The site on this bacterial tetratricopeptide repeat protein mixes two kinds of chemistry. Aspartates and glutamates crowd its helices and a nearby loop, and among them lie exposed tryptophan, phenylalanine, methionine and isoleucine side chains. A binder has to cover the nonpolar surface without stripping water from carboxylates that then find no partner.

The target sequence is: MTAQLSDALHARISDLSEAGNELADDGDLAGAERTWLGAVPLLPEPAVQWEAYTWLWASIGDVRYDQDDFAGAADAFFNALNGAGGIENPFVHFMLGKALLRTDRRPRAIDELLRAYLLDDELFEIDDEGEELLQAMRDFGVRDI

The starting design, a helical minibinder of 63 residues, is: MEIWEIFSEFDSLKEFLEFLEEYISRKSREEAREIVREILRHDEVKDNPHIRRRLRKILRKLR

Predicted complex (target, then binder):
């Protein structure tokens, strides 16, 4: 059995998600963050059951990271990790690992980066910090990467 | 030309992004920004956070 959002609520959350994307595409990262944060409380409890919960928190974390709010980014990606589909999502593991590394949480950061690598190593090829992250993993003792 | 239309001809996102950066390097700042914004309008890009993240960074460099 699959719980579903009402058509009206689904449309409202989709509109807010896209509005946040447009703001971020235009460089208004704080505006995007505020927009997505406003959408999260609209999710019926338990909020973690919704894929929208996962994507909203991943979006929030992404723009927090690029605003240098690394602790806030890690918090957001932890929320995404607990949401529907989060634990299987290489982007969530990748960005959580990056944020944790920036907050001196090295053992957990390397674990998350390794999980991301095993799920989708292309992330390290296309991200502008990818080679630096691979080197940090090797320096920590990760082999065969 | 809509650059996203040729995305499927690349072996990887990395190769596409390398092509894109070279292609836009020969354009004015305004032309380059519009090319990247056009790519960001495609549904396949909207649903792929890795591509969207990288393209947003490119846009910020072109401001």
């Amino acid at each position: 059995m699959t719980a579903q959002l009402s058509d009206a609520l689904h449309a409202r959350i989709s509109d807010l998600s896209e509005a946040g994307n447009e703001l971020a595409d235009d460089g208004d990262l704080a505006g995007a963050e505020r927009t997505w944060l406003g959408a999260v409380p609209l999710l019926p409890e338990p909020a973690v059951q919704w894929e929208a919960y996962t994507w909203l928190w991943a979006s929030i974390g992404d723009v927090r990271y690029d605003q240098d709010d690394f602790a806030g980014a890690a918090d957001a990606f932890f929320n995404a990790l607990n949401g529907a589909g989060g634990i299987e999502n290489p982007f969530v593991h990748f960005m959580l690992g990056k944020a944790l590394l920036r907050t001196d949480r090295r053992p957990r950061a390397i674990d998350e980066l390794l999980r991301a690598y095993l799920l989708d190593d292309e992330l390290f090829e296309i991200d502008d910090e990818g080679e630096e992250l691979l080197q940090a993993m090797r320096d920590f003792g990760v082999r065969d990467i | 030309m809509e650059i996203w239309e040729i995305f499927s001809e690349f072996d990887s996102l990395k190769e596409f992004l390398e092509f894109l950066e070279e292609y836009i390097s020969r354009k004015s700042r305004e032309e380059a920004r519009e090319i990247v914004r056009e790519i960001l309008r495609h549904d396949e890009v909207k649903d792929n956070p890795h591509i969207r993240r990288r393209l947003r960074k490119i846009l910020r460099k072109l401001r």

All structures and binding effects described here are computed, and only experiments could confirm them.

In the starting model, the binder's fourth helix makes most of the interface. Its Arg52, Arg53, Arg56, Lys57 and Arg60 pair with target aspartates, while its Pro49 and His50 rest against target Phe91. From the binder's second helix, Leu13 and Leu17 cover target Ile126. Every mutation is in the binder, and each mutant is compared with the parent sequence, meaning the best design up to that point.

H50F is computed to be neutral, and the parent sequence stays. Binder His50 lies against target Phe91, Leu123 and Ile126, and phenylalanine keeps the first two while trading Ile126 for Phe94. Binder Leu13 also stops packing against target Glu122. The larger, more hydrophobic ring seems to redistribute contacts with no net gain.

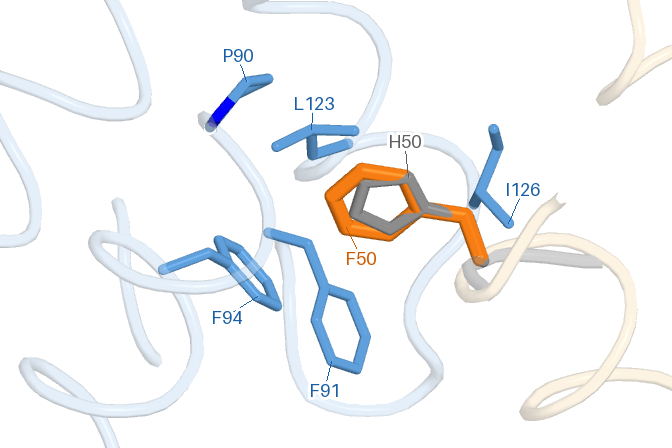
H50F is shown with the old side chain in gray, the new one in orange, and target residues including Phe91, Phe94, Leu123 and Ile126 in blue. Dashes in these pictures mark polar contacts in a single prediction; the discussion ignores those that don't recur across predictions.

Together, K46Y and R53I are computed to be strongly unfavorable, and both are dropped. In the parent sequence, loop residue Lys46 pairs with target Glu18, and Arg53 forms salt bridges with target Asp62, Asp66 and Asp127. The mutant cannot be placed reliably on the target, so its contacts are unknown. Removing positive charge from an acidic site is a plausible cause, but this mutant cannot separate the two mutations.

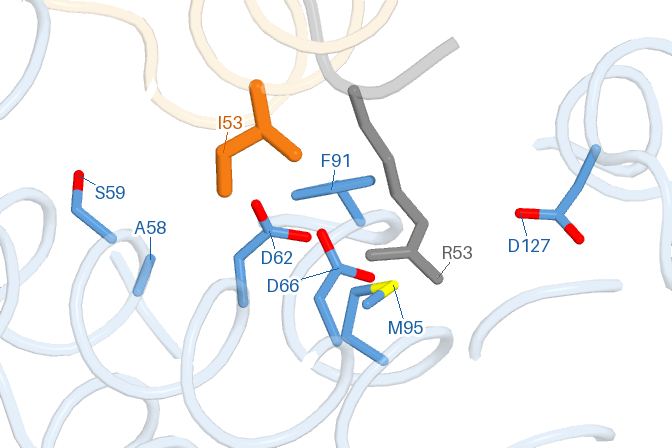
R53I is shown with target Asp62, Asp66, Phe91, Met95 and Asp127.

S12K makes no appreciable computed difference and is not kept. Ser12, in a binder loop, only grazes target Glu122, whereas lysine forms a salt bridge with target Glu125. Such a pair at the rim may earn little more than it costs in lost hydration and side-chain freedom.

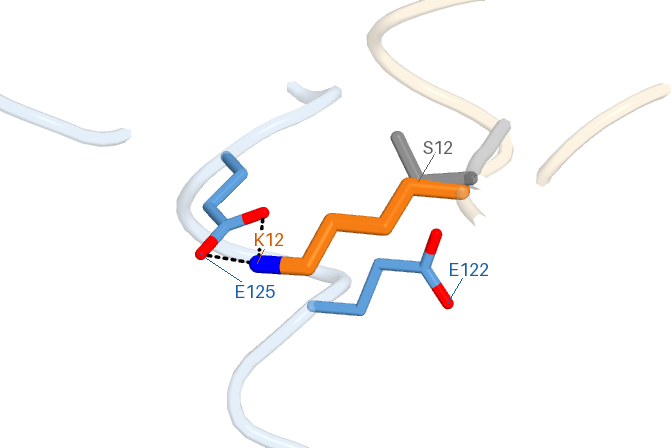
S12K is shown beside target Glu122 and Glu125.

The R52N mutant is computed to be unfavorable and is set aside. Binder Arg52 lies along target Asn21 and pairs with Asp25, while the short, neutral asparagine holds no lasting contact. Elsewhere, binder Arg33 gains a salt bridge to target Asp26 and binder Lys57 loses one to target Asp128. These and other shifts apparently do not make up for the arginine.

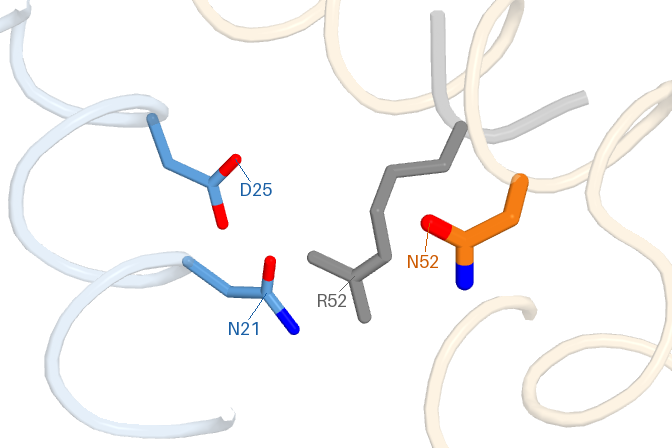
R52N is shown with target Asn21 and Asp25.

R52Q, at the same position, is also computed to be unfavorable, so Arg52 stays. Glutamine is longer than asparagine but likewise finds no steady partner, and new salt bridges from binder Arg33 and Lys57 do not rescue it. The two amides together suggest that target Asp25 calls for the charge and reach of arginine, and that polarity alone is too little.

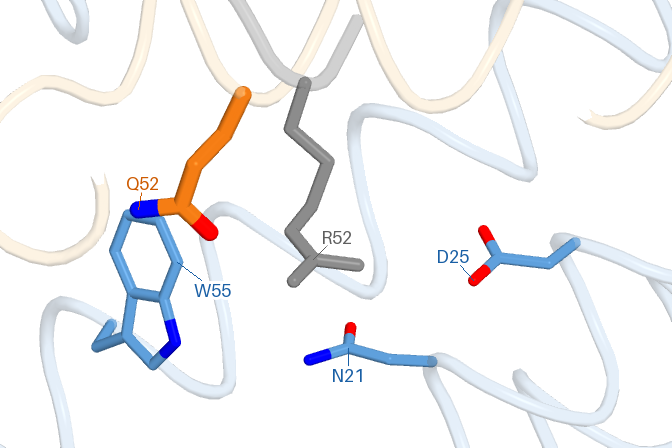
R52Q is shown near target Asn21, Asp25 and Trp55.

K46A is computed to be favorable, and this mutant becomes the parent sequence. The binder loop gives up its salt bridge to target Glu18, and alanine makes no steady contact in its place. Hydrogen bonds involving backbone appear elsewhere, between binder Lys14 and target Glu122 and between binder Arg54 and target Ile126. Releasing a peripheral ion pair may let the binder settle better against that other part of the site.

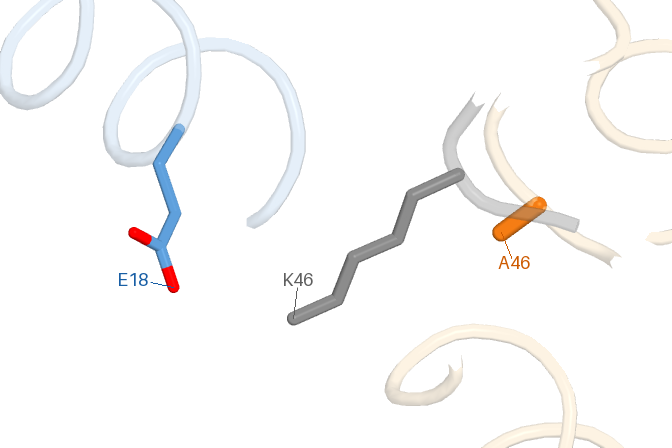
K46A is shown with target Glu18.

For R53K, the computed effect is unfavorable, and arginine is retained. Lysine still pairs with target Asp62 and Asp66 and lies against Phe91 and Met95, but it misses Asp127. Binder Arg54 also loses its hydrogen bond to the target backbone. Charge alone seems insufficient here, probably because arginine's broad guanidinium group can span carboxylates that a single amino group cannot.

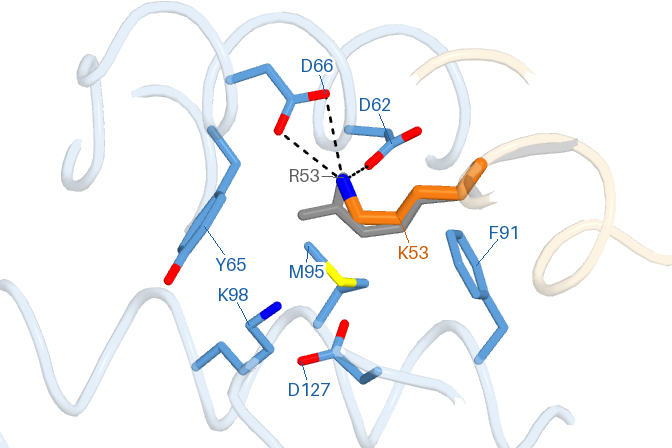
R53K is shown among target Asp62, Asp66, Phe91, Met95, Lys98 and Asp127.

K57N is computed to be strongly unfavorable and is discarded. Binder Lys57 bridges target Asp66 and Asp128, which asparagine only brushes. The hydrogen bond from binder Arg54 disappears too, although binder Arg56 picks up target Asp62. The likely cost is leaving this cluster of acids without a long, positively charged partner.

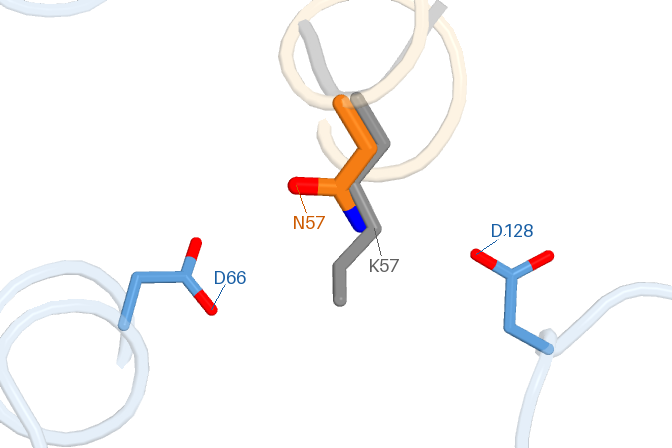
K57N is shown with target Asp66 and Asp128.

With R56M, the computed result is again strongly unfavorable, and the parent sequence stands. Binder Arg56 donates a hydrogen bond to target Asn21, lies over Ala24 and pairs with Asp25. The mutant yields no trustworthy bound arrangement, so the explanation rests on what is removed. Methionine offers length and nonpolar surface, but it cannot supply the charge or the hydrogen bond.

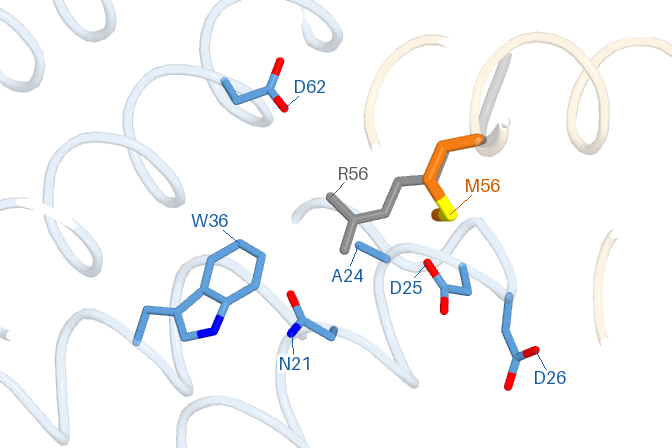
R56M is overlaid on the pose of the parent sequence, near target Asn21, Ala24, Asp25 and Asp62.

L17F is computed to be about neutral and is not carried forward. Leucine and phenylalanine both cover target Ile126 from the binder's second helix, and the mutant loses the backbone hydrogen bond between binder Lys14 and target Glu122. Either hydrophobic side chain appears adequate, as the extra bulk finds no new partner.

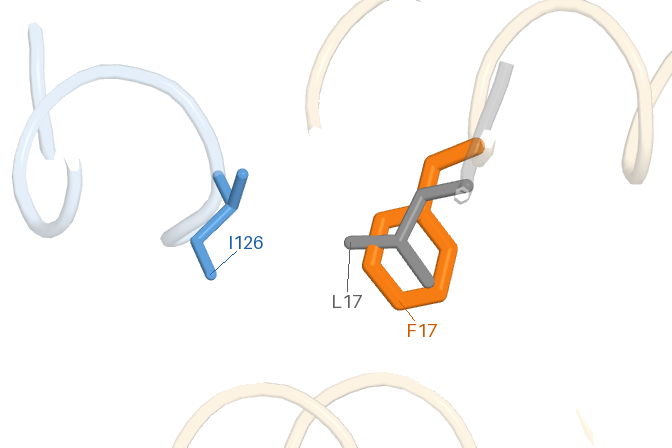
L17F is shown against target Ile126.

The double mutant carrying I3M and P49V is computed to be unfavorable, and neither mutation is adopted from it. Position 3, in the binder's first helix, has no steady target contact with either side chain. Valine at 49 touches target Phe91 as proline does, and binder Arg53 adds packing against target Asp62. These contacts do not explain the decline.

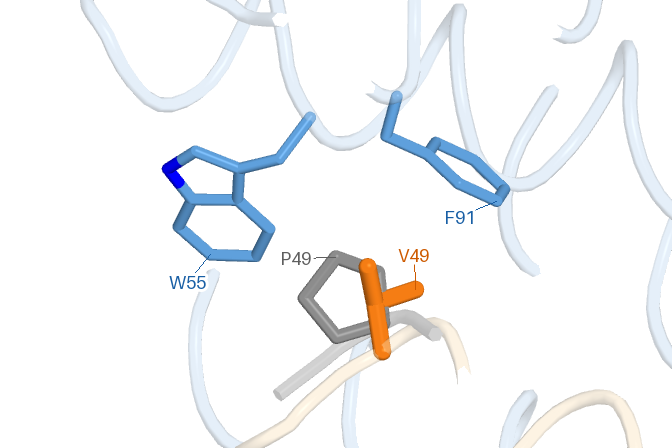
P49V is shown with target Trp55 and Phe91.

Combining S12A with R53K is computed to be strongly unfavorable, leaving the parent sequence unchanged. Alanine, like serine, scarcely meets target Glu122. Lysine at 53 again misses target Asp127, and binder Lys14 no longer packs against target Glu125. R53K is unfavorable alone and probably contributes, but the contacts give no clear reason for the larger loss.

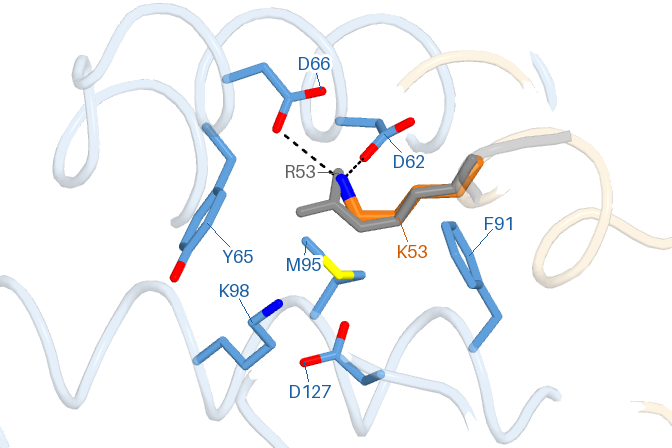
R53K is shown with target Asp62, Tyr65, Asp66, Phe91, Met95 and Asp127.

The computed effect of H50A is favorable, and it joins K46A in the parent sequence. Alanine keeps contact with target Phe91 and Ile126 while giving up Leu123. Binder Ile51 now reaches target Ile126 and binder Arg56 pairs with target Asp62, though the backbone hydrogen bond at binder Lys14 is lost. Since phenylalanine brings no gain here, a small side chain may help by letting the rest of the helix seat more closely.

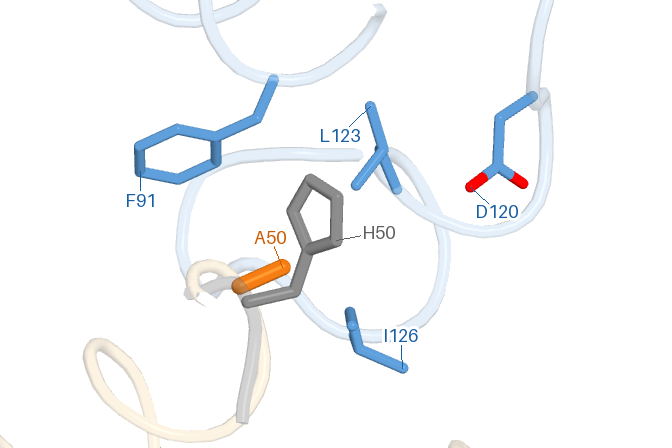
H50A is shown with target Phe91, Asp120, Leu123 and Ile126.

R53M is computed to be strongly unfavorable and is not kept. Methionine still lies against target Asp62 and Phe91, but the salt bridges to Asp62, Asp66 and Asp127 vanish, along with the Met95 contact. Binder Leu40, Ile51 and Arg56 each lose packing as well. Taken with the lysine result, this suggests that position 53 needs both positive charge and the shape of arginine.

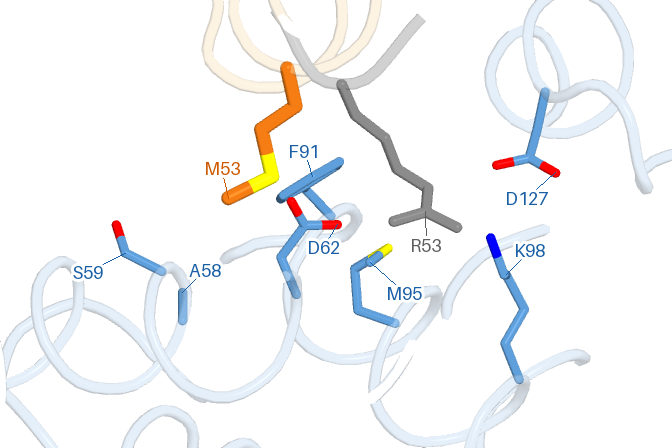
R53M is shown among target Asp62, Phe91, Met95, Lys98 and Asp127.

S12T leaves the computed outcome essentially unchanged, so serine stays. Threonine makes the same glancing contact with target Glu122, and binder Arg56 loses its salt bridge to target Asp62 at no evident cost. As with lysine, this loop position appears tolerant.

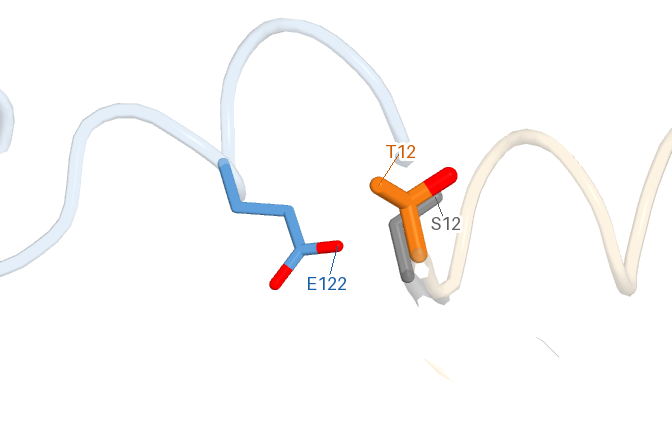
S12T is shown beside target Glu122.

L40A and A50F, made together, are computed to be strongly unfavorable, and both are dropped. Leu40, in the binder's third helix, rests on target Asp25, a contact that alanine does not hold. Phenylalanine at 50 adds target Phe94 and Leu123, and the backbone hydrogen bond at binder Lys14 returns. However, binder Ile51, Arg53 and Arg56 lose their packing against target Ile126, Phe91 and Asp25, respectively. The ring may prop the helix away while the shorter residue at 40 removes support, but their shares cannot be separated.

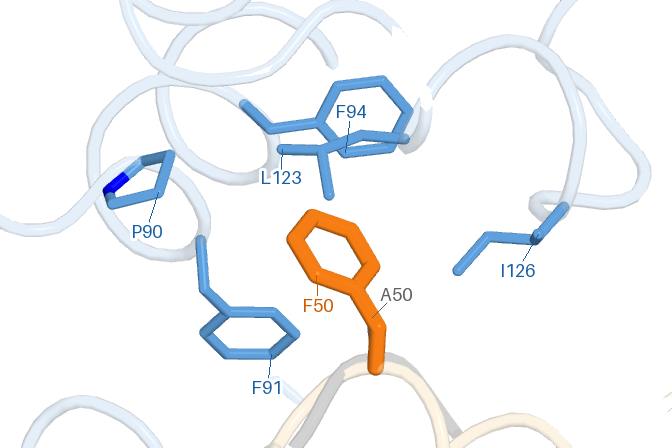
A50F is shown with target Phe91, Phe94, Leu123 and Ile126.

The mutant with D47H and P49V is computed to be favorable, and both mutations enter the parent sequence. Binder Asp47 has no steady partner, whereas histidine in this loop lies against target Trp55 and removes a negative charge near an acidic surface. Where proline touches only target Phe91, valine also reaches Ala58, Ser59 and Asp62. At the rim, binder Ser12 and Lys14 take over from Leu13 at target Glu122, Lys14 pairs with target Glu125, and binder Ala50 leaves target Ile126. Neither mutation can take sole credit. Valine gains no such contacts alongside I3M, so its fit may depend on binder His47, Ala50 or both.

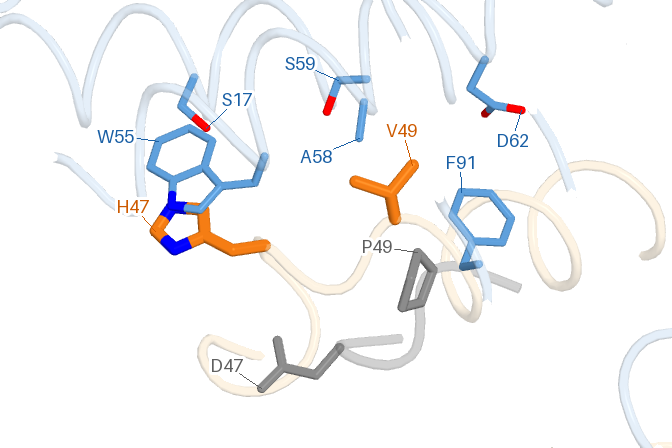
P49V and D47H are shown with target Ser17, Trp55, Ala58, Ser59, Asp62 and Phe91.

The best design overall carries K46A, D47H, P49V and H50A. It is computed to be far more favorable than the starting design, and its interface is predicted with confidence.

Its sequence is: MEIWEIFSEFDSLKEFLEFLEEYISRKSREEAREIVREILRHDEVAHNVAIRRRLRKILRKLR

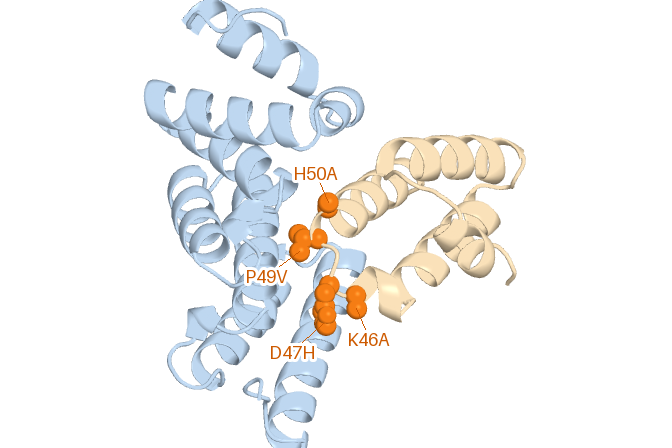
The whole final complex is shown with the target in pale blue, the binder in pale orange, and the side chains that differ from the start as orange spheres.

Against this target, the predictions favor a helix that presents long, positively charged side chains to the aspartates. In the final model, binder Arg52 pairs with target Asp25, Arg53 with Asp62 and Asp66, Arg56 with Asp62, and Lys57 with Asp66. Every replacement tried at these binder positions is computed to be unfavorable, including lysine at 53. Binder Arg37 and Arg54 add salt bridges whose value is untested.

Around those charges, the predictions favor compact packing. This means alanine at binder positions 46 and 50, together with the pairing of His47 and Val49 over target Trp55 and Phe91. Binder Leu13 and Leu17 provide hydrophobic cover for target Ile126, with phenylalanine tolerated at 17, and binder Leu40 rests on target Asp25. The predictions argue against neutral residues at binder positions 52, 53, 56 and 57, and against a bulky ring at 50 combined with a trimmed residue at 40. They also give little reason to chase salt bridges at the rim, since adding one at binder position 12 is computed to be neutral and giving one up at 46 is computed to be favorable.